Nanobody substitutions against an Acinetobacter Fis family protein

The most distinctive residue of this site was a glutamate in a loop near the target's C terminus, which the starting nanobody contacted through both CDR2 and its framework. The target was a bacterial regulatory protein of the Fis family from Acinetobacter, possibly a single domain of it. Nothing here was measured; every structure and outcome is a prediction.

Target sequence: MNVILTETDLDIALQAGDSYHEILDHVTYLLFEKALVKARGSKSKAAKILKINRGTLNVILKRVEAKKEARNATSN

Starting nanobody: QVQLVESGGGLVQAGGSLRLSCAASGSISRIIKPGWYRQAPGKQREVVATSSYFGTTNYADSVKGRFTISRDNDKNTVDLQMNNLKPEDTADYYCRALIQLRSGEVGDYWGQGTQVTVSS

Predicted structure:
Amino acid sequence: MNVILTETDLDIALQAGDSYHEILDHVTYLLFEKALVKARGSKSKAAKILKINRGTLNVILKRVEAKKEARNATSN
Amino acid sequence: QVQLVESGGGLVQAGGSLRLSCAASGSISRIIKPGWYRQAPGKQREVVATSSYFGTTNYADSVKGRFTISRDNDKNTVDLQMNNLKPEDTADYYCRALIQLRSGEVGDYWGQGTQVTVSS
């Protein structure tokens, strides 16, 4: 099983003053991303995989995606 | 040991866009918590945008939807994309970051700033 985050990462996040919600939103984002990949982008199927209502999935996903840091393109 | 250097400031017309970049140099292991701050003449420095260790962003209400913070961990850069600029955005812009050194020490660093002027 691949490691999603380590105890060291949690220590760093807490040292940085990250809030409870900032840390949990990251885990939630990763979980929802994995479910959407498994569902080939279907929110209905992802909601079934996660065993939550589709409406709940939409609300949470919009919240965590809106707060996610944008990625810069990496250099070649 | 660590230097933060901002670039990309300048004069721009209202409604225009600028992209600020902050380059971090030195014995850096990782950027833990980057941020952008600004200070207009005669005012106190205010937070514009920050990102948590795991990448959860927070923005000042006055810039939400217009400004976007991002980072490139390979280049050790932190950017601020500023769209739909307003005269009220005129300020000196400062990069700040909590940075872990290769030694394992964690430090809090500020850049020297870059001026942004938005004309009517």

Numbering runs sequentially along each chain, with no antibody scheme. The glutamate was target Glu69, and the site also took in helical surfaces from Asp9 to Ala16 and from Glu22 to His26, with Asp18 in the loop between them. Substituted residues below are always the binder's, and the residues they touch are the target's. Each design was built on the best one so far, the baseline, and compared with it.

Ser51→Leu + Asn58→Phe replaced two CDR2 residues that hydrogen-bonded to Glu69 and Glu22, respectively. What this did to predicted binding was reduce it. The model could not place the variant reliably, but greasy side chains plausibly made poor partners for two carboxylates.

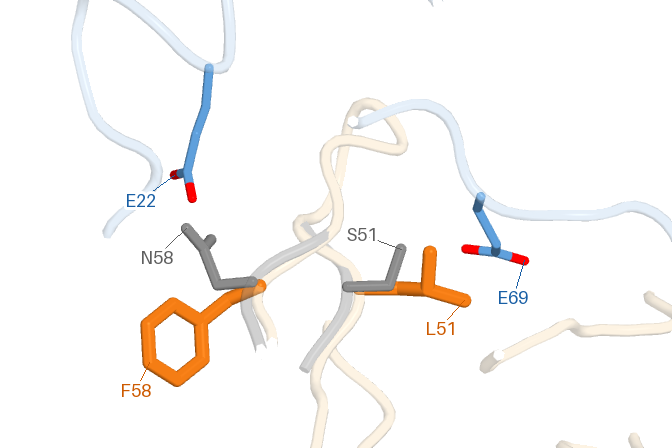
Ser51→Leu + Asn58→Phe laid onto the baseline pose near target Glu22 and Glu69, with old side chains gray, new ones orange and target residues blue. Only one of the repeated predictions is pictured each time, with dashes for its possible hydrogen bonds; some don't hold up in repeat predictions, and the text doesn't count them.

Tyr53→Phe + Thr56→Ser came next. Tyr53 hydrogen-bonded to Asp9 and lay against Asp9, Ile12 and Ala13, while Thr56 bonded to the Glu22 backbone and touched Glu22 and Lys67. This binder was predicted to bind more weakly than the baseline. No dependable pose emerged, and losing either the tyrosine hydroxyl or the threonine methyl could have been responsible.

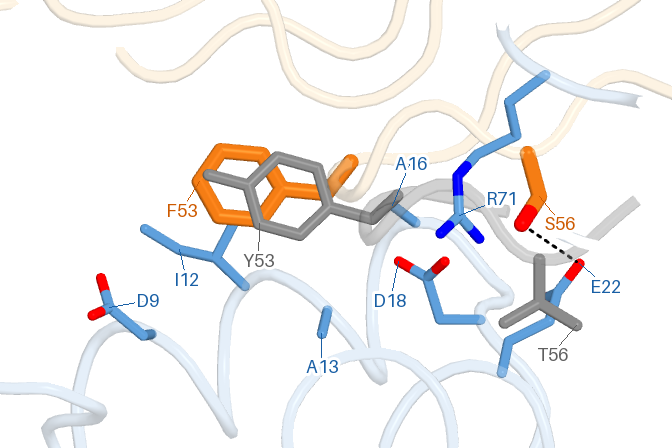
Tyr53→Phe + Thr56→Ser with target Asp9, Ile12, Ala13 and Glu22.

Gln100→Asn shortened a CDR3 residue that only grazed Ile12. The computed consequence was essentially preserved binding, and the baseline stayed. Asn100 made no lasting contact, suggesting that little had been at stake there.

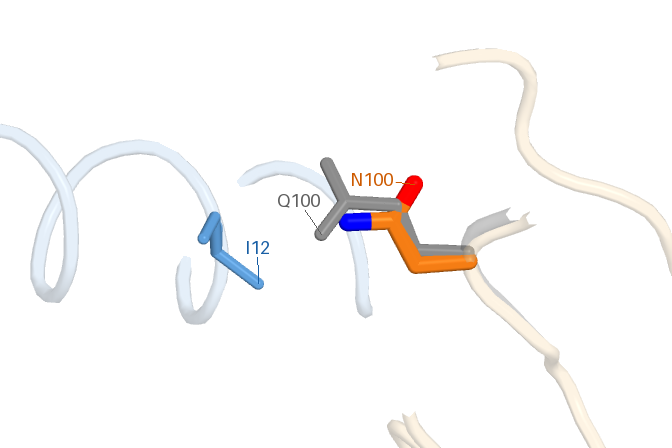
Gln100→Asn with target Ile12.

Tyr53→Phe + Phe54→Leu removed the hydroxyl near Asp9 and the neighboring ring, which rested against Asp9, Ala13, Ile23 and His26. Modeling suggested that the binder lost affinity. Its placement was uncertain, though a missing hydrogen bond or a smaller packing surface would both fit.

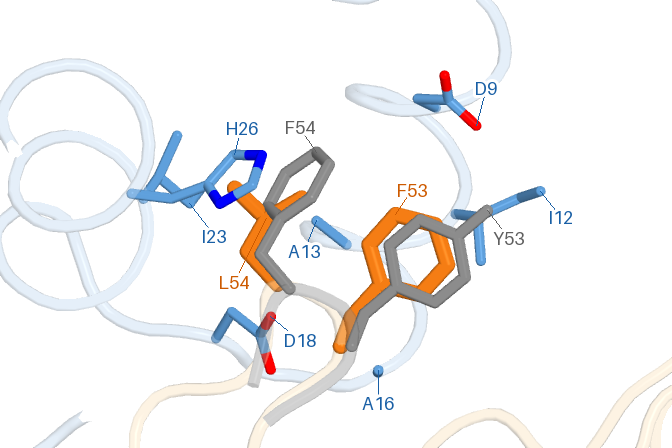
Tyr53→Phe + Phe54→Leu on the baseline pose, near target Asp9, Ala13, Ile23 and His26.

Ser52→Val + Phe54→Tyr put a branched side chain where serine touched Glu22, and added a hydroxyl to the ring beside Ala13 and His26. The model said this weakened the interface. With no trustworthy pose to inspect, crowding at either position remained a guess.

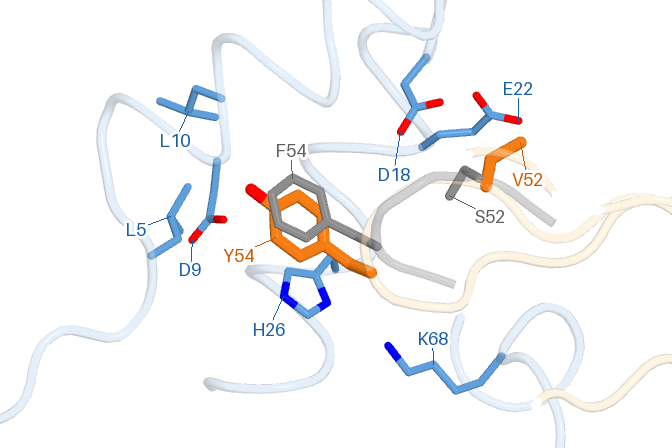
Ser52→Val + Phe54→Tyr on the baseline pose, near target Leu5, Asp9, Glu22 and His26.

Thr56→Ile exchanged the hydroxyl that bonded to the Glu22 backbone for more hydrocarbon. Its effect on predicted binding was to improve it, and this became the baseline. Ile56 still touched Glu22 and Lys67 and now reached Asp25 and His26. Even charged residues offer carbon surface, and covering more of it probably outweighed the lost bond. That would also fit the earlier setback with the smaller serine.

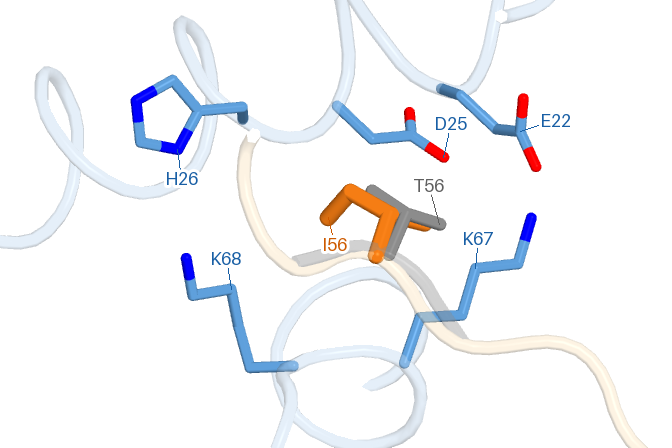
Thr56→Ile with target Glu22, Asp25, His26 and Lys67.

Gly55→His + Val106→Leu changed a glycine that paired backbone to backbone with Glu69 and a CDR3 valine with no stable target contact. This binder was predicted to bind more strongly than the baseline, and both substitutions were carried forward. His55 kept the backbone pairing while adding a hydrogen bond and packing to Glu69, and Leu106 reached Gln15. Binder Lys33 also gained packing against Ala16 and a bond to the Gly17 backbone. An imidazole suits a carboxylate and leucine reaches farther than valine, so either could have helped.

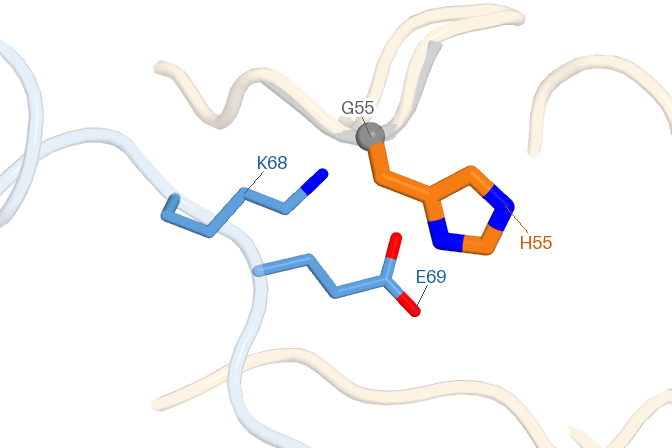
Gly55→His with target Lys68 and Glu69.

Lys33→Arg + Leu98→Ile altered two residues touching Ala16, from CDR1 and CDR3. The lysine also bonded to the Ala16 and Gly17 backbones and formed a salt bridge with Asp18. The predicted consequence was strengthened binding, and the pair joined the baseline. Arg33 gave up those backbone bonds but bridged to both Asp18 and Glu22. Both new residues lay against Ala16, as binder Leu106 now did too. The broad guanidinium group spanning two acids was an attractive explanation, although it was never tested apart from Ile98.

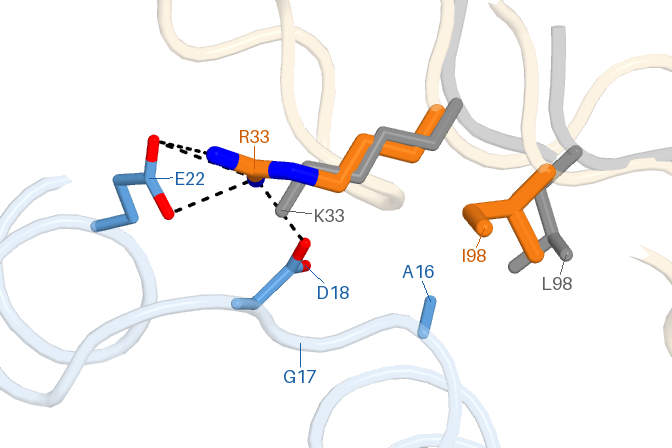
Lys33→Arg + Leu98→Ile with target Ala16, Gly17, Asp18 and Glu22.

Tyr53→Glu + Asn58→Met replaced the ring lying on Asp9, Ile12 and Ala13 and the amide bonded to Glu22. Modeling suggested that the binder lost a great deal of affinity. It found no convincing pose. A negative charge near Asp9 and Asp18 would likely be repelled, and methionine could not supply the amide's hydrogen bond.

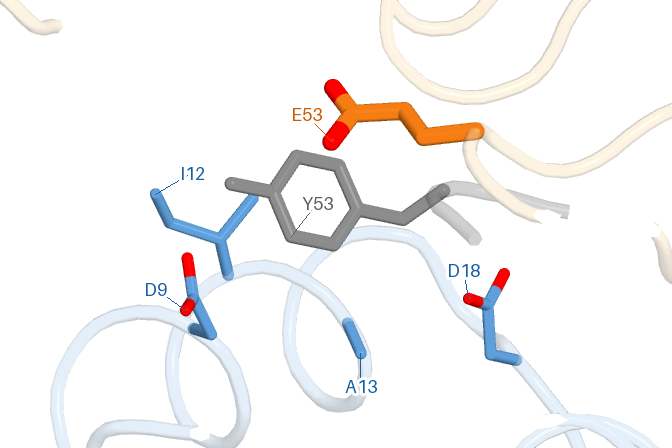
Tyr53→Glu on the baseline pose, near target Asp9, Ile12, Ala13 and Asp18.

Tyr53→Trp + Leu106→Trp enlarged both the tyrosine at Asp9 and the leucine on Gln15 and Ala16. According to the model, this greatly weakened the interface. The binding geometry was unresolved, but one or both indoles may have been too bulky to sit against that helix.

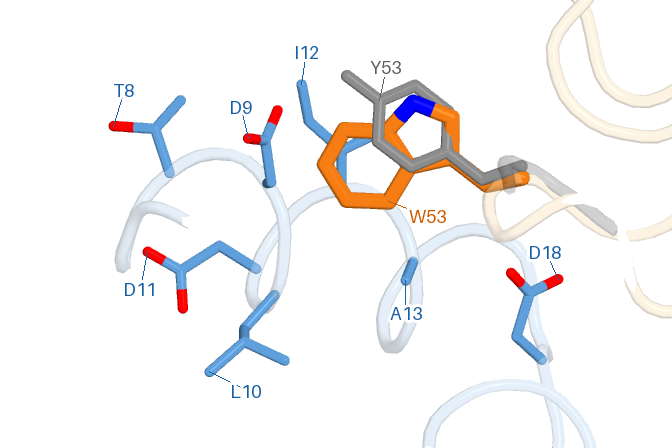
Tyr53→Trp on the baseline pose, near target Asp9, Ile12, Ala13 and Asp18.

Ser52→Asn + Asn58→His changed two partners of Glu22, the first touching it and the second hydrogen-bonding to it. This binder was expected to bind more weakly than the baseline. Asn52 kept the Glu22 contact and added packing and a hydrogen bond to Asp18, but His58 held no consistent contact, and binder Arg33 no longer rested on Ala16. The losses apparently outweighed the new bond.

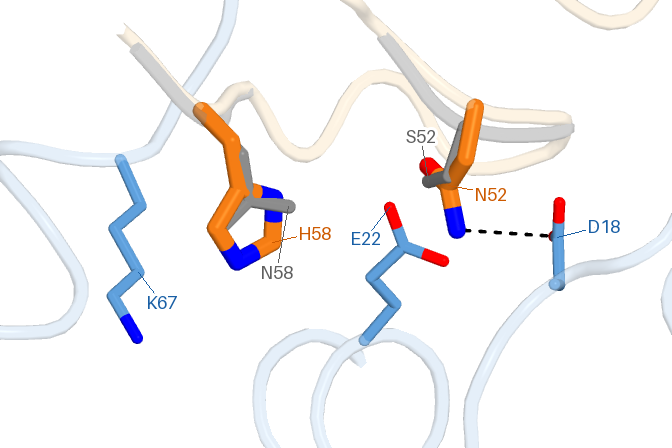
Ser52→Asn + Asn58→His with target Asp18, Glu22 and Lys67.

Ser52→Asp + Leu106→Ile placed an acid where serine touched Glu22, and moved the branch point of the side chain on Gln15 and Ala16. The computed consequence was sharply weakened binding. No reliable pose was available. Repulsion from Asp18 and Glu22 seemed likely, though the isoleucine may have contributed.

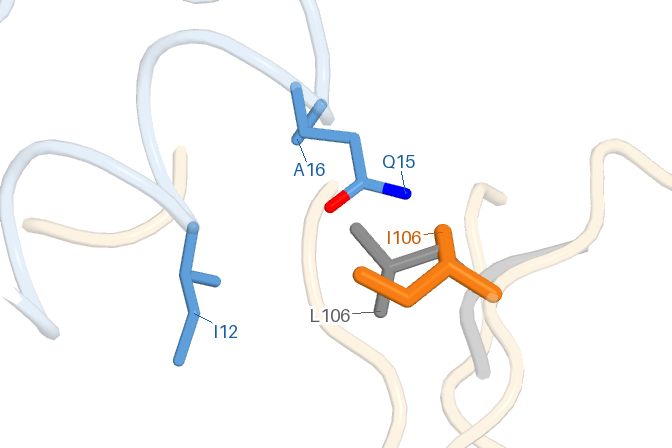
Leu106→Ile on the baseline pose, near target Ile12, Gln15 and Ala16.

Ser51→Tyr, on its own, replaced a small hydrogen-bond partner of Glu69. What it did to predicted binding was reduce it severely. Tyr51 touched Glu69 without bonding to it. Binder His55 also lost its side-chain bond and packing to that glutamate, and binder Arg71 lost a backbone hydrogen bond with it. The ring probably disturbed a whole network that serine was small enough to fit, as leucine may have done earlier.

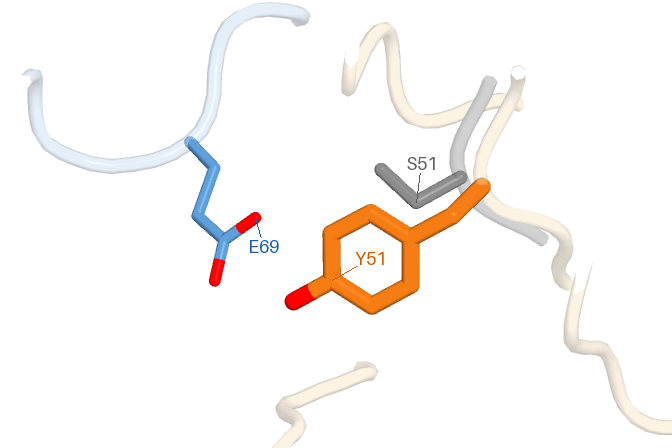
Ser51→Tyr with target Glu69.

Phe54→Leu + Leu106→Trp removed the ring that by now touched Leu5, Asp9, Ala13 and His26, and enlarged the residue on Gln15 and Ala16. Modeling pointed to a large loss of affinity. The complex could not be modeled with confidence. Each substitution had already appeared in an unfavorable pair, so neither could be singled out.

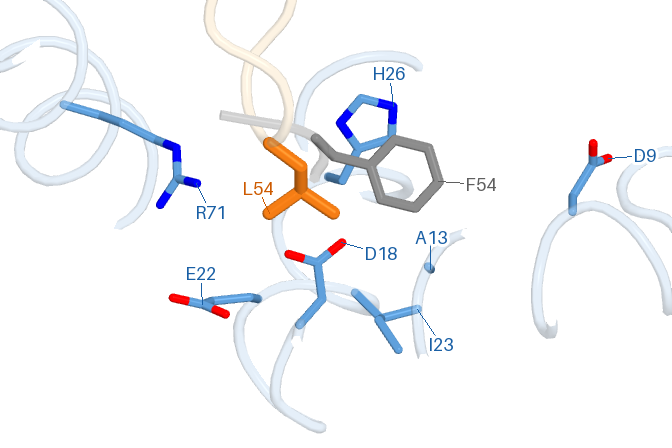
Phe54→Leu with target Asp9, Ala13, Ile23 and His26.

His55→Gly + Thr57→Pro took the imidazole away from Glu69 and replaced a threonine that touched Glu69 and bonded to the Lys67 backbone through both its own backbone and its hydroxyl. The model said this weakened the interface substantially. Gly55 retained only the backbone pairing, while Pro57 lay against Lys67, Lys68 and Glu69 without hydrogen bonds. Proline has neither a backbone NH nor a hydroxyl, which probably compounded the loss of the histidine.

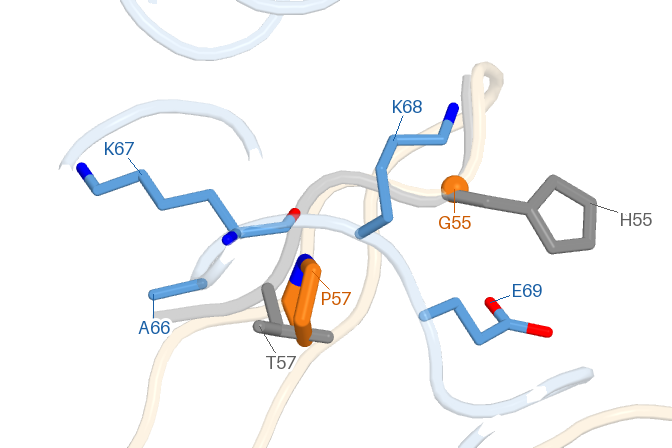
His55→Gly + Thr57→Pro with target Ala66, Lys67, Lys68 and Glu69.

Arg33→Asn put a short, neutral amide in place of the residue that touched Ala16 and bridged Asp18 and Glu22. This binder was predicted to bind far more weakly than the baseline. Although its pose was uncertain, the single substitution suggested that length and positive charge mattered here.

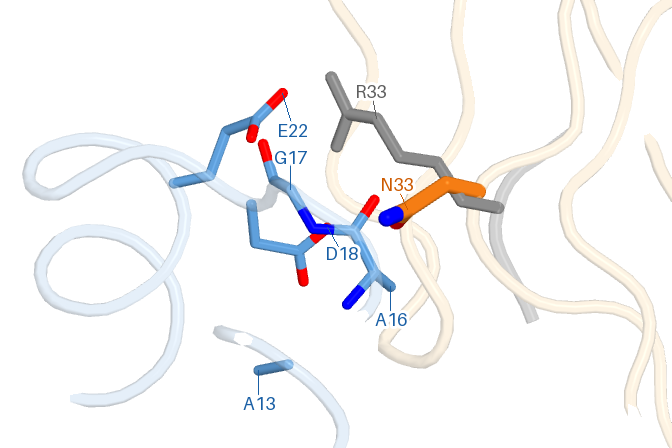
Arg33→Asn on the baseline pose, near target Ala16, Asp18 and Glu22.

The best design overall carried Lys33→Arg + Gly55→His + Thr56→Ile + Leu98→Ile + Val106→Leu. It was predicted to bind far better than the starting nanobody, with a confidently modeled interface.

Final nanobody: QVQLVESGGGLVQAGGSLRLSCAASGSISRIIRPGWYRQAPGKQREVVATSSYFHITNYADSVKGRFTISRDNDKNTVDLQMNNLKPEDTADYYCRAIIQLRSGELGDYWGQGTQVTVSS

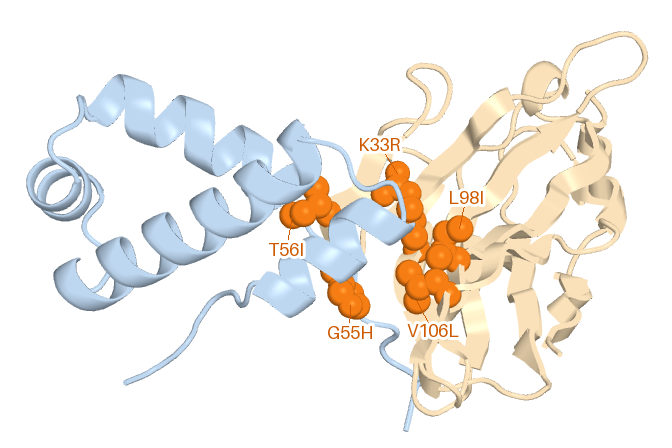
The whole final complex, with the target pale blue, the binder pale orange and the side chains that differ from the start as orange spheres.

Taken together, the predictions favored a binder that used CDR2 for most of the interface. Around target Glu69 they preferred a small Ser51, a hydrogen-bonding His55 and a Thr57 able to pair with the Lys67 backbone, alongside a salt bridge from binder Arg71. Against the target helices they preferred Tyr53 and Phe54 as they stood, with hydrophobic Ile56 beside them. For target Asp18 and Glu22 they favored a long, positive Arg33, a compact Ser52 and a hydrogen-bonding Asn58. In CDR3, the medium-sized aliphatics Ile98 and Leu106 covered the patch around target Ala16.

The evidence was cleanest at binder positions 33, 51 and 56, where single substitutions shifted predicted binding; the other preferences rested on pairs. With that caveat, the predictions favored avoiding bulk at 51, acids at 52 or 53, swaps of the aromatics at 53 and 54, proline at 57, tryptophan at 106 and a short, neutral side chain at 33.